User: The target is a stress-response A/B barrel domain-containing protein from Mycena, possibly just one domain of it.

Target sequence: MSGITHIVMFAFEPLATPEEVQGVCDRLLALKDKCLDPQTNKPYLKAVSGGKNNSPEGLNGDFTHAFVIEFANEEDREYYLKKDPQHLGFVKGIAGIVSKAQVIDFVPGVFKF

Starting minibinder: GWELVRIRSRLRKKDGKEFWVVTAVLYRRDEETGEEAVRIATFRGPEEEARAFRAAVRRAILAQ

The predicted pose of the binder on its target:
């Protein structure tokens, strides 16, 4: 079984408060428990993690925080991205706090174009 | 109700003085008619007032 790794990086508005930034982080991590499969009513995200950049290399551009979500399959990712009200509400709730987002998805071990 | 699409804040300099420009973009769709509206509100001024403007916009959206 192949899973899908979903990586999100955030940059924040210069005037966002530390409380607002922490709130975004907490709400994203909470999606692990709040995102429920509509048929089973059980959590379907395999993993949600994240943190503030602490790399000493200075290669992060404007991004200060990163998060990783593991999906079991494409069906779960599609539901998360397009339908899940917890995720859609999260996206609306970060307006005015997050200034930039970058996303990369991959299947572990698949490198060919 | 009104939805907050984005807030963007930029620090600007003119004549050696710094000031903030904060722009909020708001959106509303009438559920009955499907009519859409966009409102843009802009603040210019010192940091303390810019932070207050940003907080006020966010508070107004949450109070709906």
């Amino acid at each position: 079984m192949s899973g899908i790794t979903h990586i999100v990086m955030f940059a924040f508005e210069p005037l966002a408060t530390p409380e607002e930034v922490q709130g975004v982080c907490d709400r994203l991590l909470a999606l692990k428990d709040k995102c429920l499969d509509p048929q089973t009513n059980k959590p379907y995200l395999k993993a949600v993690s994240g943190g503030k950049n602490n790399s000493p290399e200075g290669l992060n551009g404007d991004f200060t925080h990163a998060f990783v979500i593991e999906f079991a399959n494409e069906e779960d990712r599609e539901y998360y991205l397009k339908k899940d009200p917890q995720h859609l509400g999260f996206v609306k709730g970060i307006a005015g706090i997050v200034s930039k987002a970058q996303v990369i998805d991959f299947v572990p071990g698949v490198f060919k174009f | 109700g009104w939805e907050l699409v984005r807030i963007r804040s930029r620090l600007r300099k003119k004549d050696g003085k710094e000031f903030w420009v904060v722009t909020a973009v708001l959106y509303r769709r009438d559920e009955e008619t499907g009519e859409e509206a966009v409102r843009i509100a802009t603040f210019r001024g010192p940091e303390e007032e810019a932070r207050a403007f940003r907080a006020a916009v966010r508070r107004a959206i949450l109070a709906q």

All structures and binding effects discussed here are computed, not measured.

The first mutant is R6->S/I7->M, in the binder's first strand. R6 grazes the target's G96, and I7 packs against it. What happens?

Advisor: The pair is predicted to strengthen binding and becomes the incumbent. M7 still rests on G96, S6 makes no lasting contact, and the binder's S9 loses a hydrogen bond to target E13. Flexible methionine may fit better against glycine's exposed backbone, but the contacts don't explain the gain.

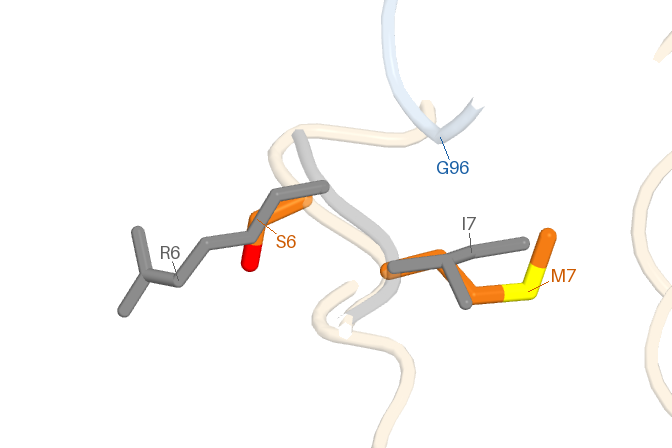
R6->S and I7->M beside target G96, with old side chains gray, new ones orange and target residues blue. In every panel, a dashed line is a polar contact in that particular model; the text follows the consensus of the predictions, so the two can differ.

User: Next is M7->I/I40->T/R54->A. M7 touches target G96, and I40 lies off the interface. R54, on the binder's helix, packs against target L15 and A16, hydrogen-bonds to the L15 and G96 backbones, and forms a salt bridge with E20.

Advisor: This mutant is predicted to bind far more weakly. I7 keeps the G96 contact and the binder's R58 gains a hydrogen bond to that backbone, but neither T40 nor A54 engages the target. Losing the arginine that links both target loops is the likeliest cause.

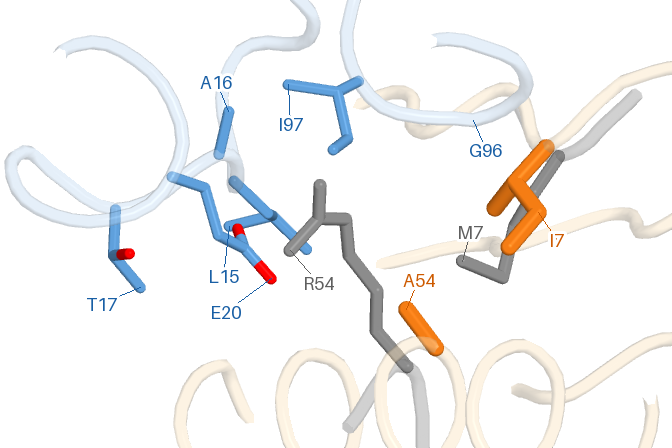
R54->A and M7->I near target L15, A16, E20 and G96.

User: What about R8->E/E47->A/R54->W? Besides replacing R54, it alters R8, which pairs with target E13, packs on S99 and hydrogen-bonds to its backbone, and E47, which leans on target L15.

Advisor: These swaps are computed to be strongly unfavorable, and no reliable complex emerges. E8 would face the like-charged E13, while tryptophan cannot supply arginine's charge to E20. Either could contribute.

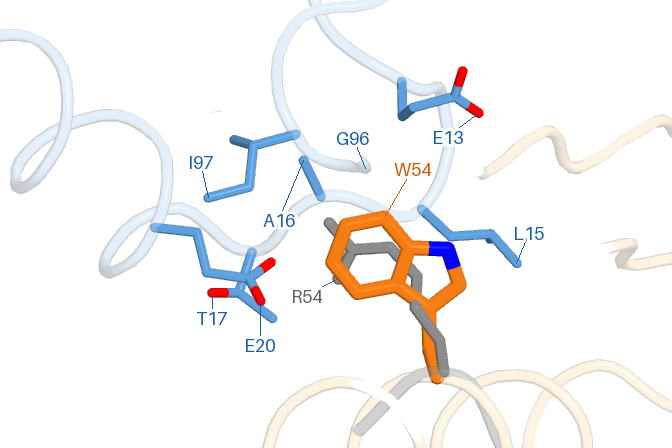
R54->W laid onto the incumbent's pose, near target L15, E20 and G96.

User: And M7->R/R8->P/K13->E/A24->P? M7 meets target G96 and R8 meets E13 and S99, while the binder's K13 and A24 have no steady contact.

Advisor: Predicted binding weakens sharply, leaving the pose uncertain. Proline lacks the backbone NH used in strand pairing, so placing it in both the first and second strands may damage the binder's sheet.

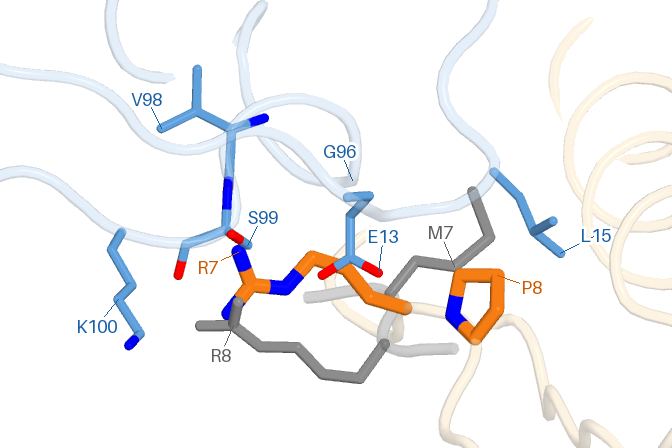
R8->P and M7->R laid onto the incumbent's pose, near target E13, G96 and S99.

User: How does E3->A/E47->Y/R51->F/R54->S fare? E3 touches target K92. The three helix residues all pack against target L15, and both arginines hydrogen-bond to its backbone.

Advisor: It is predicted to bind much more weakly, with no dependable placement. Phenylalanine has no side-chain hydrogen-bond donor and serine is short, so the hold on the L15 loop probably gives way.

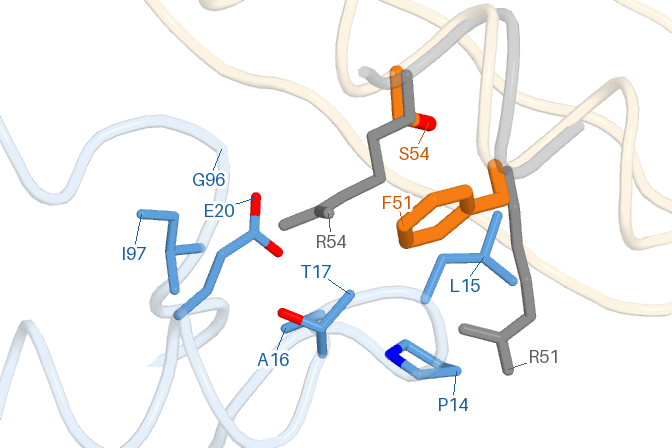
R54->S and R51->F near target L15, E20 and G96.

User: Then comes V22->F/E47->A. V22, in the binder's second strand, brushes target L15, and E47 packs against it.

Advisor: The combination is computed to be highly unfavorable and yields no trustworthy pose. Phenylalanine may crowd the space around L15, or alanine may leave that leucine poorly covered.

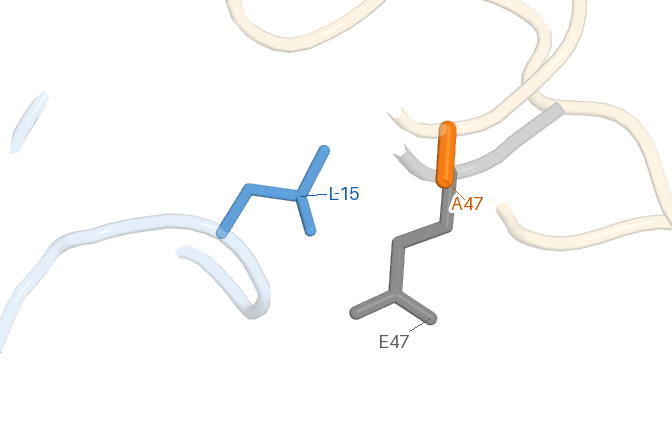
E47->A beside target L15.

User: What do G1->Q/V22->I/R58->Y do? G1 makes no steady contact, V22 skims target L15, and R58, on the helix, pairs with target E20 and packs against I97.

Advisor: Together they are predicted to strengthen binding, and this mutant takes over as incumbent. Y58 gives up the arginine's contacts and hydrogen-bonds to the backbones of target A95 and G96. Q1 stays clear, I22 still skims L15, and the binder's E3 gains a salt bridge with target K92. Tyrosine plausibly suits this exposed loop backbone while R54 continues to serve E20, though its share of the gain isn't isolated.

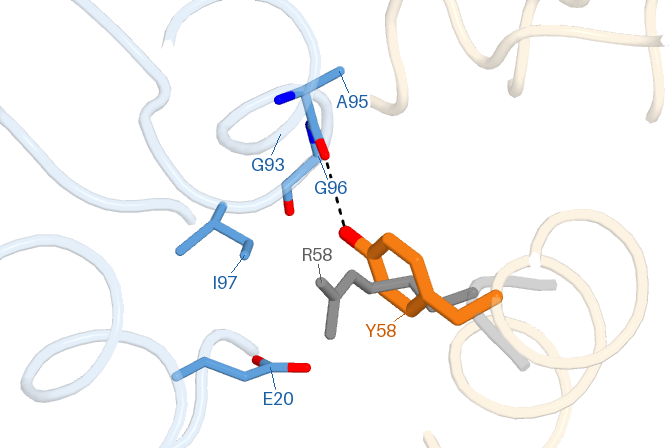
R58->Y among target E20, A95, G96 and I97.

User: Now R8->E/R54->K. R8 holds target E13 and S99, and R54 holds L15, G96 and E20.

Advisor: A large loss of binding is predicted. E8 only brushes E13 and releases S99, although the binder's S9 regains its hydrogen bond to E13. K54 keeps the L15 packing and the G96 hydrogen bond but loses E20 and the L15 backbone. Lysine's single amino group apparently cannot span as many partners as arginine's broad guanidinium, and charge repulsion at position 8 may add to the cost.

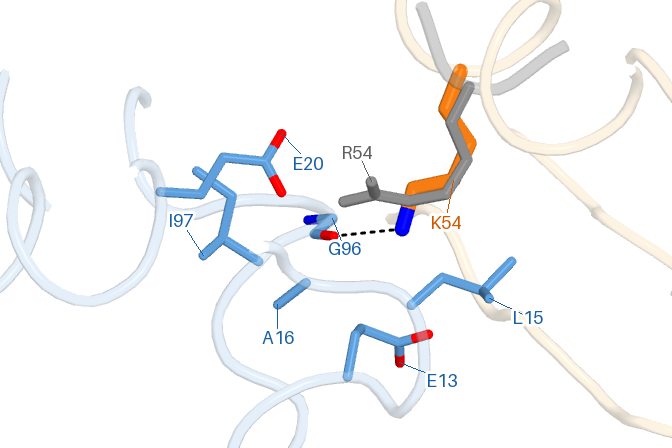
R54->K near target L15, E20 and G96.

User: What of S6->N/M7->T/S9->G? S6 now grazes target A95, and M7 sits on G96. S9 packs against target L15 and hydrogen-bonds to E13 through its own backbone.

Advisor: These are predicted to weaken binding severely, and the binder cannot be placed with confidence. Glycine could still make the backbone bond, but it may loosen the strand and has no side chain for L15. Threonine may also cover G96 less well.

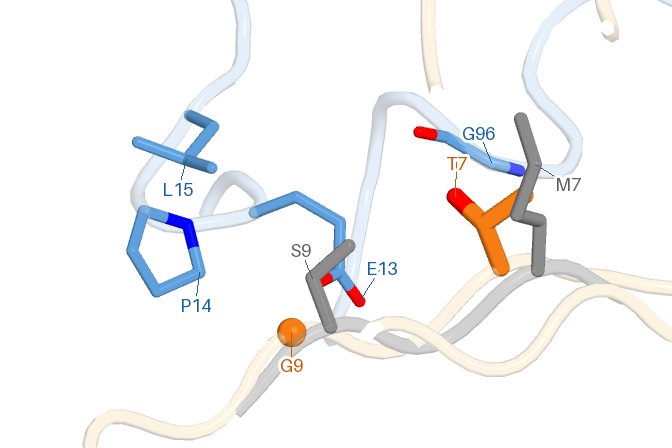
S9->G and M7->T near target E13, L15 and G96.

User: Another mutant is M7->L/S9->L/R54->Y. The old residues contact target G96, the E13 to L15 stretch, and L15, G96 and E20, respectively.

Advisor: The computed effect is very unfavorable, with no convincing complex. Leucine may be too big where position 9 approaches the target, and tyrosine cannot form R54's salt bridge.

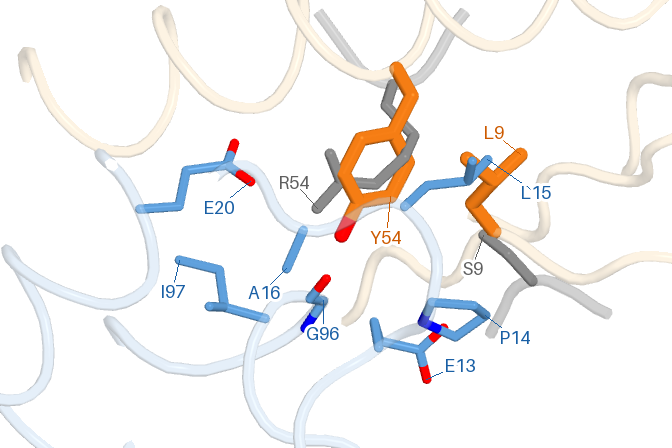
R54->Y and S9->L laid onto the incumbent's pose, near target E13, L15 and E20.

User: And S9->R/R51->W? Both old residues pack against target L15, with S9 also bonding to E13 and R51 to the L15 backbone.

Advisor: This pair is predicted to bind far more weakly, and its pose is unresolved. Arginine might seem a match for E13, but its bulk could push the strand away. Tryptophan could also disturb the fit around L15.

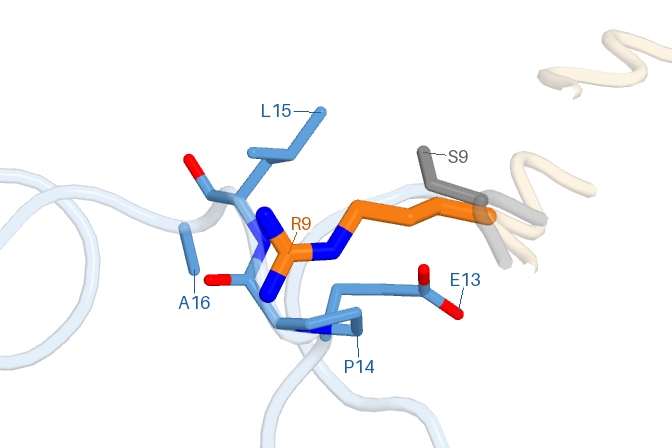
S9->R laid onto the incumbent's pose, near target E13, P14 and L15.

User: How about R8->M/R54->W? These arginines form salt bridges with target E13 and E20, respectively, and also hydrogen-bond to the target's backbone.

Advisor: Replacing both is computed to be strongly unfavorable, and no clear binding mode remains. The new side chains offer nonpolar surface where the target presents acids and backbone carbonyls, probably a poor match.

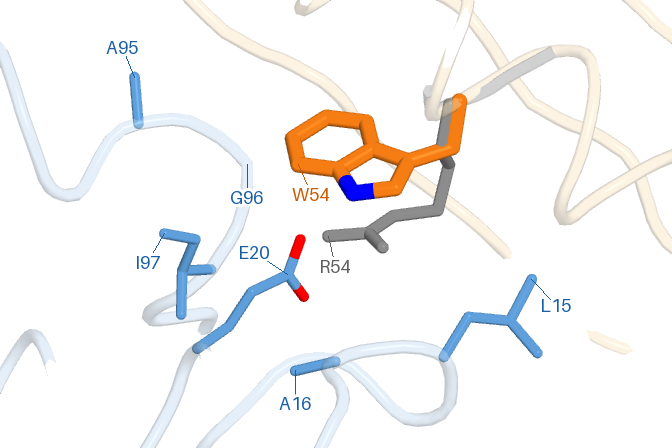
R54->W laid onto the incumbent's pose, near target L15, E20 and G96.

User: Next, L4->E/R54->E/Y58->D. L4 packs against target A95, R54 bridges L15, G96 and E20, and Y58 bonds to the A95 and G96 backbones.

Advisor: Binding is predicted to weaken greatly, with no credible pose. The carboxylates cannot donate hydrogen bonds to backbone carbonyls, and those on the helix would probably repel E20. E4 also puts a charge on a nonpolar contact.

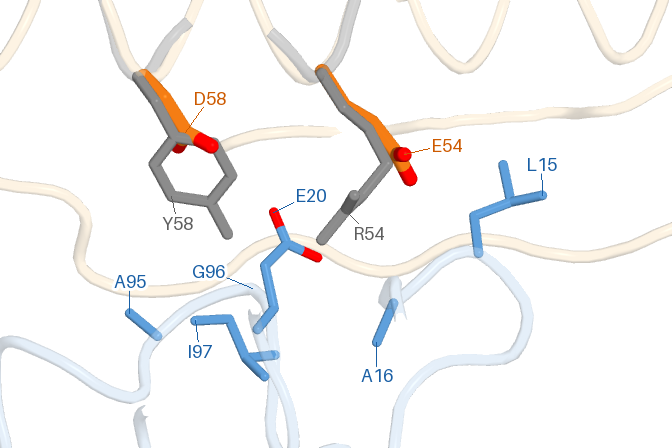
R54->E and Y58->D laid onto the incumbent's pose, near target E20, A95 and G96.

User: What happens with E3->A/M7->L/R54->S? E3 pairs with target K92, M7 lies on G96, and R54 reaches L15, G96 and E20.

Advisor: Much weaker binding is predicted, and the complex is poorly defined. The shortened side chains at 3 and 54 presumably forfeit their salt bridges, so little can be concluded about leucine at 7.

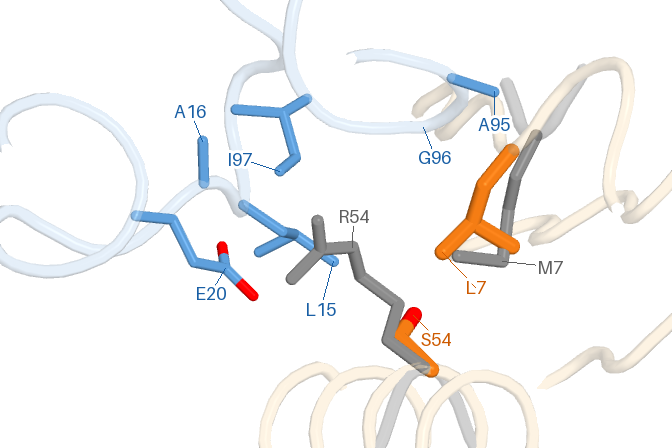
R54->S and M7->L laid onto the incumbent's pose, near target L15, E20 and G96.

User: And E3->K/E47->P/R54->K? E3 meets target K92, E47 meets L15, and R54 spans L15, G96 and E20.

Advisor: This set is computed to be highly unfavorable, without a reliable pose. K3 would face another positive charge, proline may distort the helix, and lysine probably replaces R54 only in part.

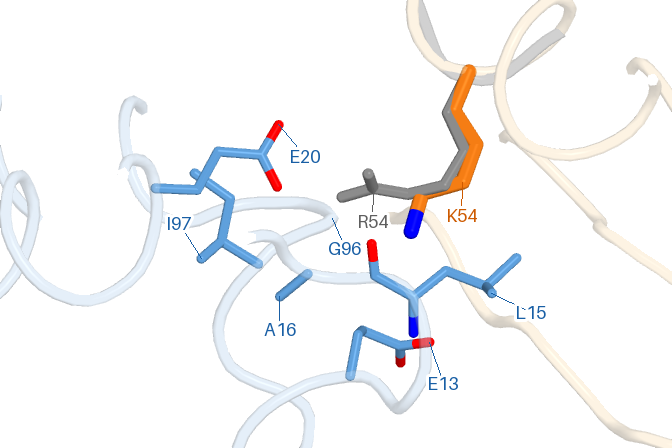
R54->K laid onto the incumbent's pose, near target L15, E20 and G96.

User: Consider R8->K/A56->E/I61->L/L62->A. R8 pairs with target E13 and both packs against and hydrogen-bonds to S99. The other three, on the helix, have no steady target contact.

Advisor: The mutant is predicted to bind more tightly and becomes the incumbent. K8 retains only the hydrogen bond to the S99 backbone, so the E13 salt bridge appears dispensable. The new helix residues remain off the interface. They might help the binder's fold, but the contacts don't account for the improvement.

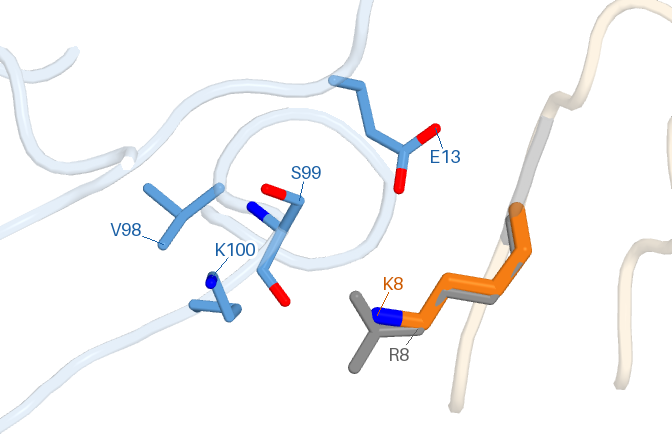
R8->K near target E13, V98, S99 and K100.

User: What about S9->W/R51->K? S9 bonds to target E13, R51 bonds to the L15 backbone, and both pack against L15.

Advisor: These swaps are predicted to weaken binding drastically, leaving no dependable pose. Tryptophan probably overfills serine's space, and lysine may not reproduce R51's hydrogen-bond geometry.

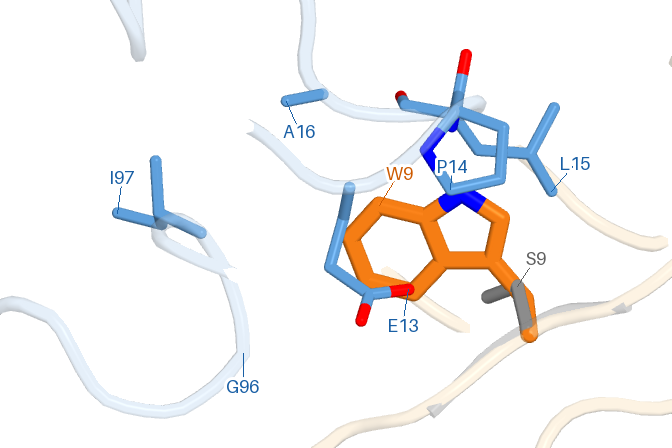
S9->W laid onto the incumbent's pose, near target E13, P14 and L15.

User: Which design is best overall?

Advisor: It is the incumbent carrying G1->Q/R6->S/I7->M/R8->K/V22->I/A56->E/R58->Y/I61->L/L62->A. It is predicted to bind far more tightly than the starting design, with a confidently modelled interface.

Final sequence: QWELVSMKSRLRKKDGKEFWVITAVLYRRDEETGEEAVRIATFRGPEEEARAFRAEVYRALAAQ

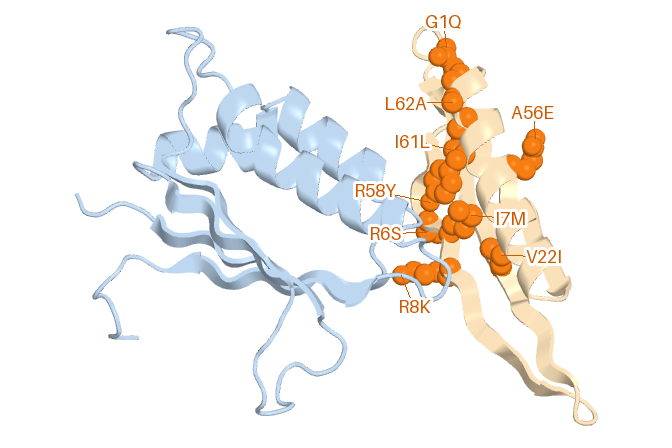
The final complex, with the target pale blue, the binder pale orange and side chains that differ from the start as orange spheres.

User: So what does this target want from a binder?

Advisor: The predictions favor a binder that grips two target loops, one around L15 and one around G96. On the binder's helix, they favor arginine at 54, linking both backbones and pairing with target E20. Arginine at 51 and tyrosine at 58 add backbone hydrogen bonds, while E47 and the second strand's W20 help enclose target L15.

Along the binder's first strand, they favor glutamate at 3 beside target K92, nonpolar L4 and M7 against A95 and G96, lysine or arginine at 8 to reach the S99 backbone, and a small serine at 9 beside E13 and L15.

They disfavor replacing R54, even with lysine, as well as acids at 8, 54 or 58, bulk or glycine at 9, aromatics at 22 or 51, and prolines in the strands or helix. Every mutant combines several swaps, so these preferences for single positions remain inferences.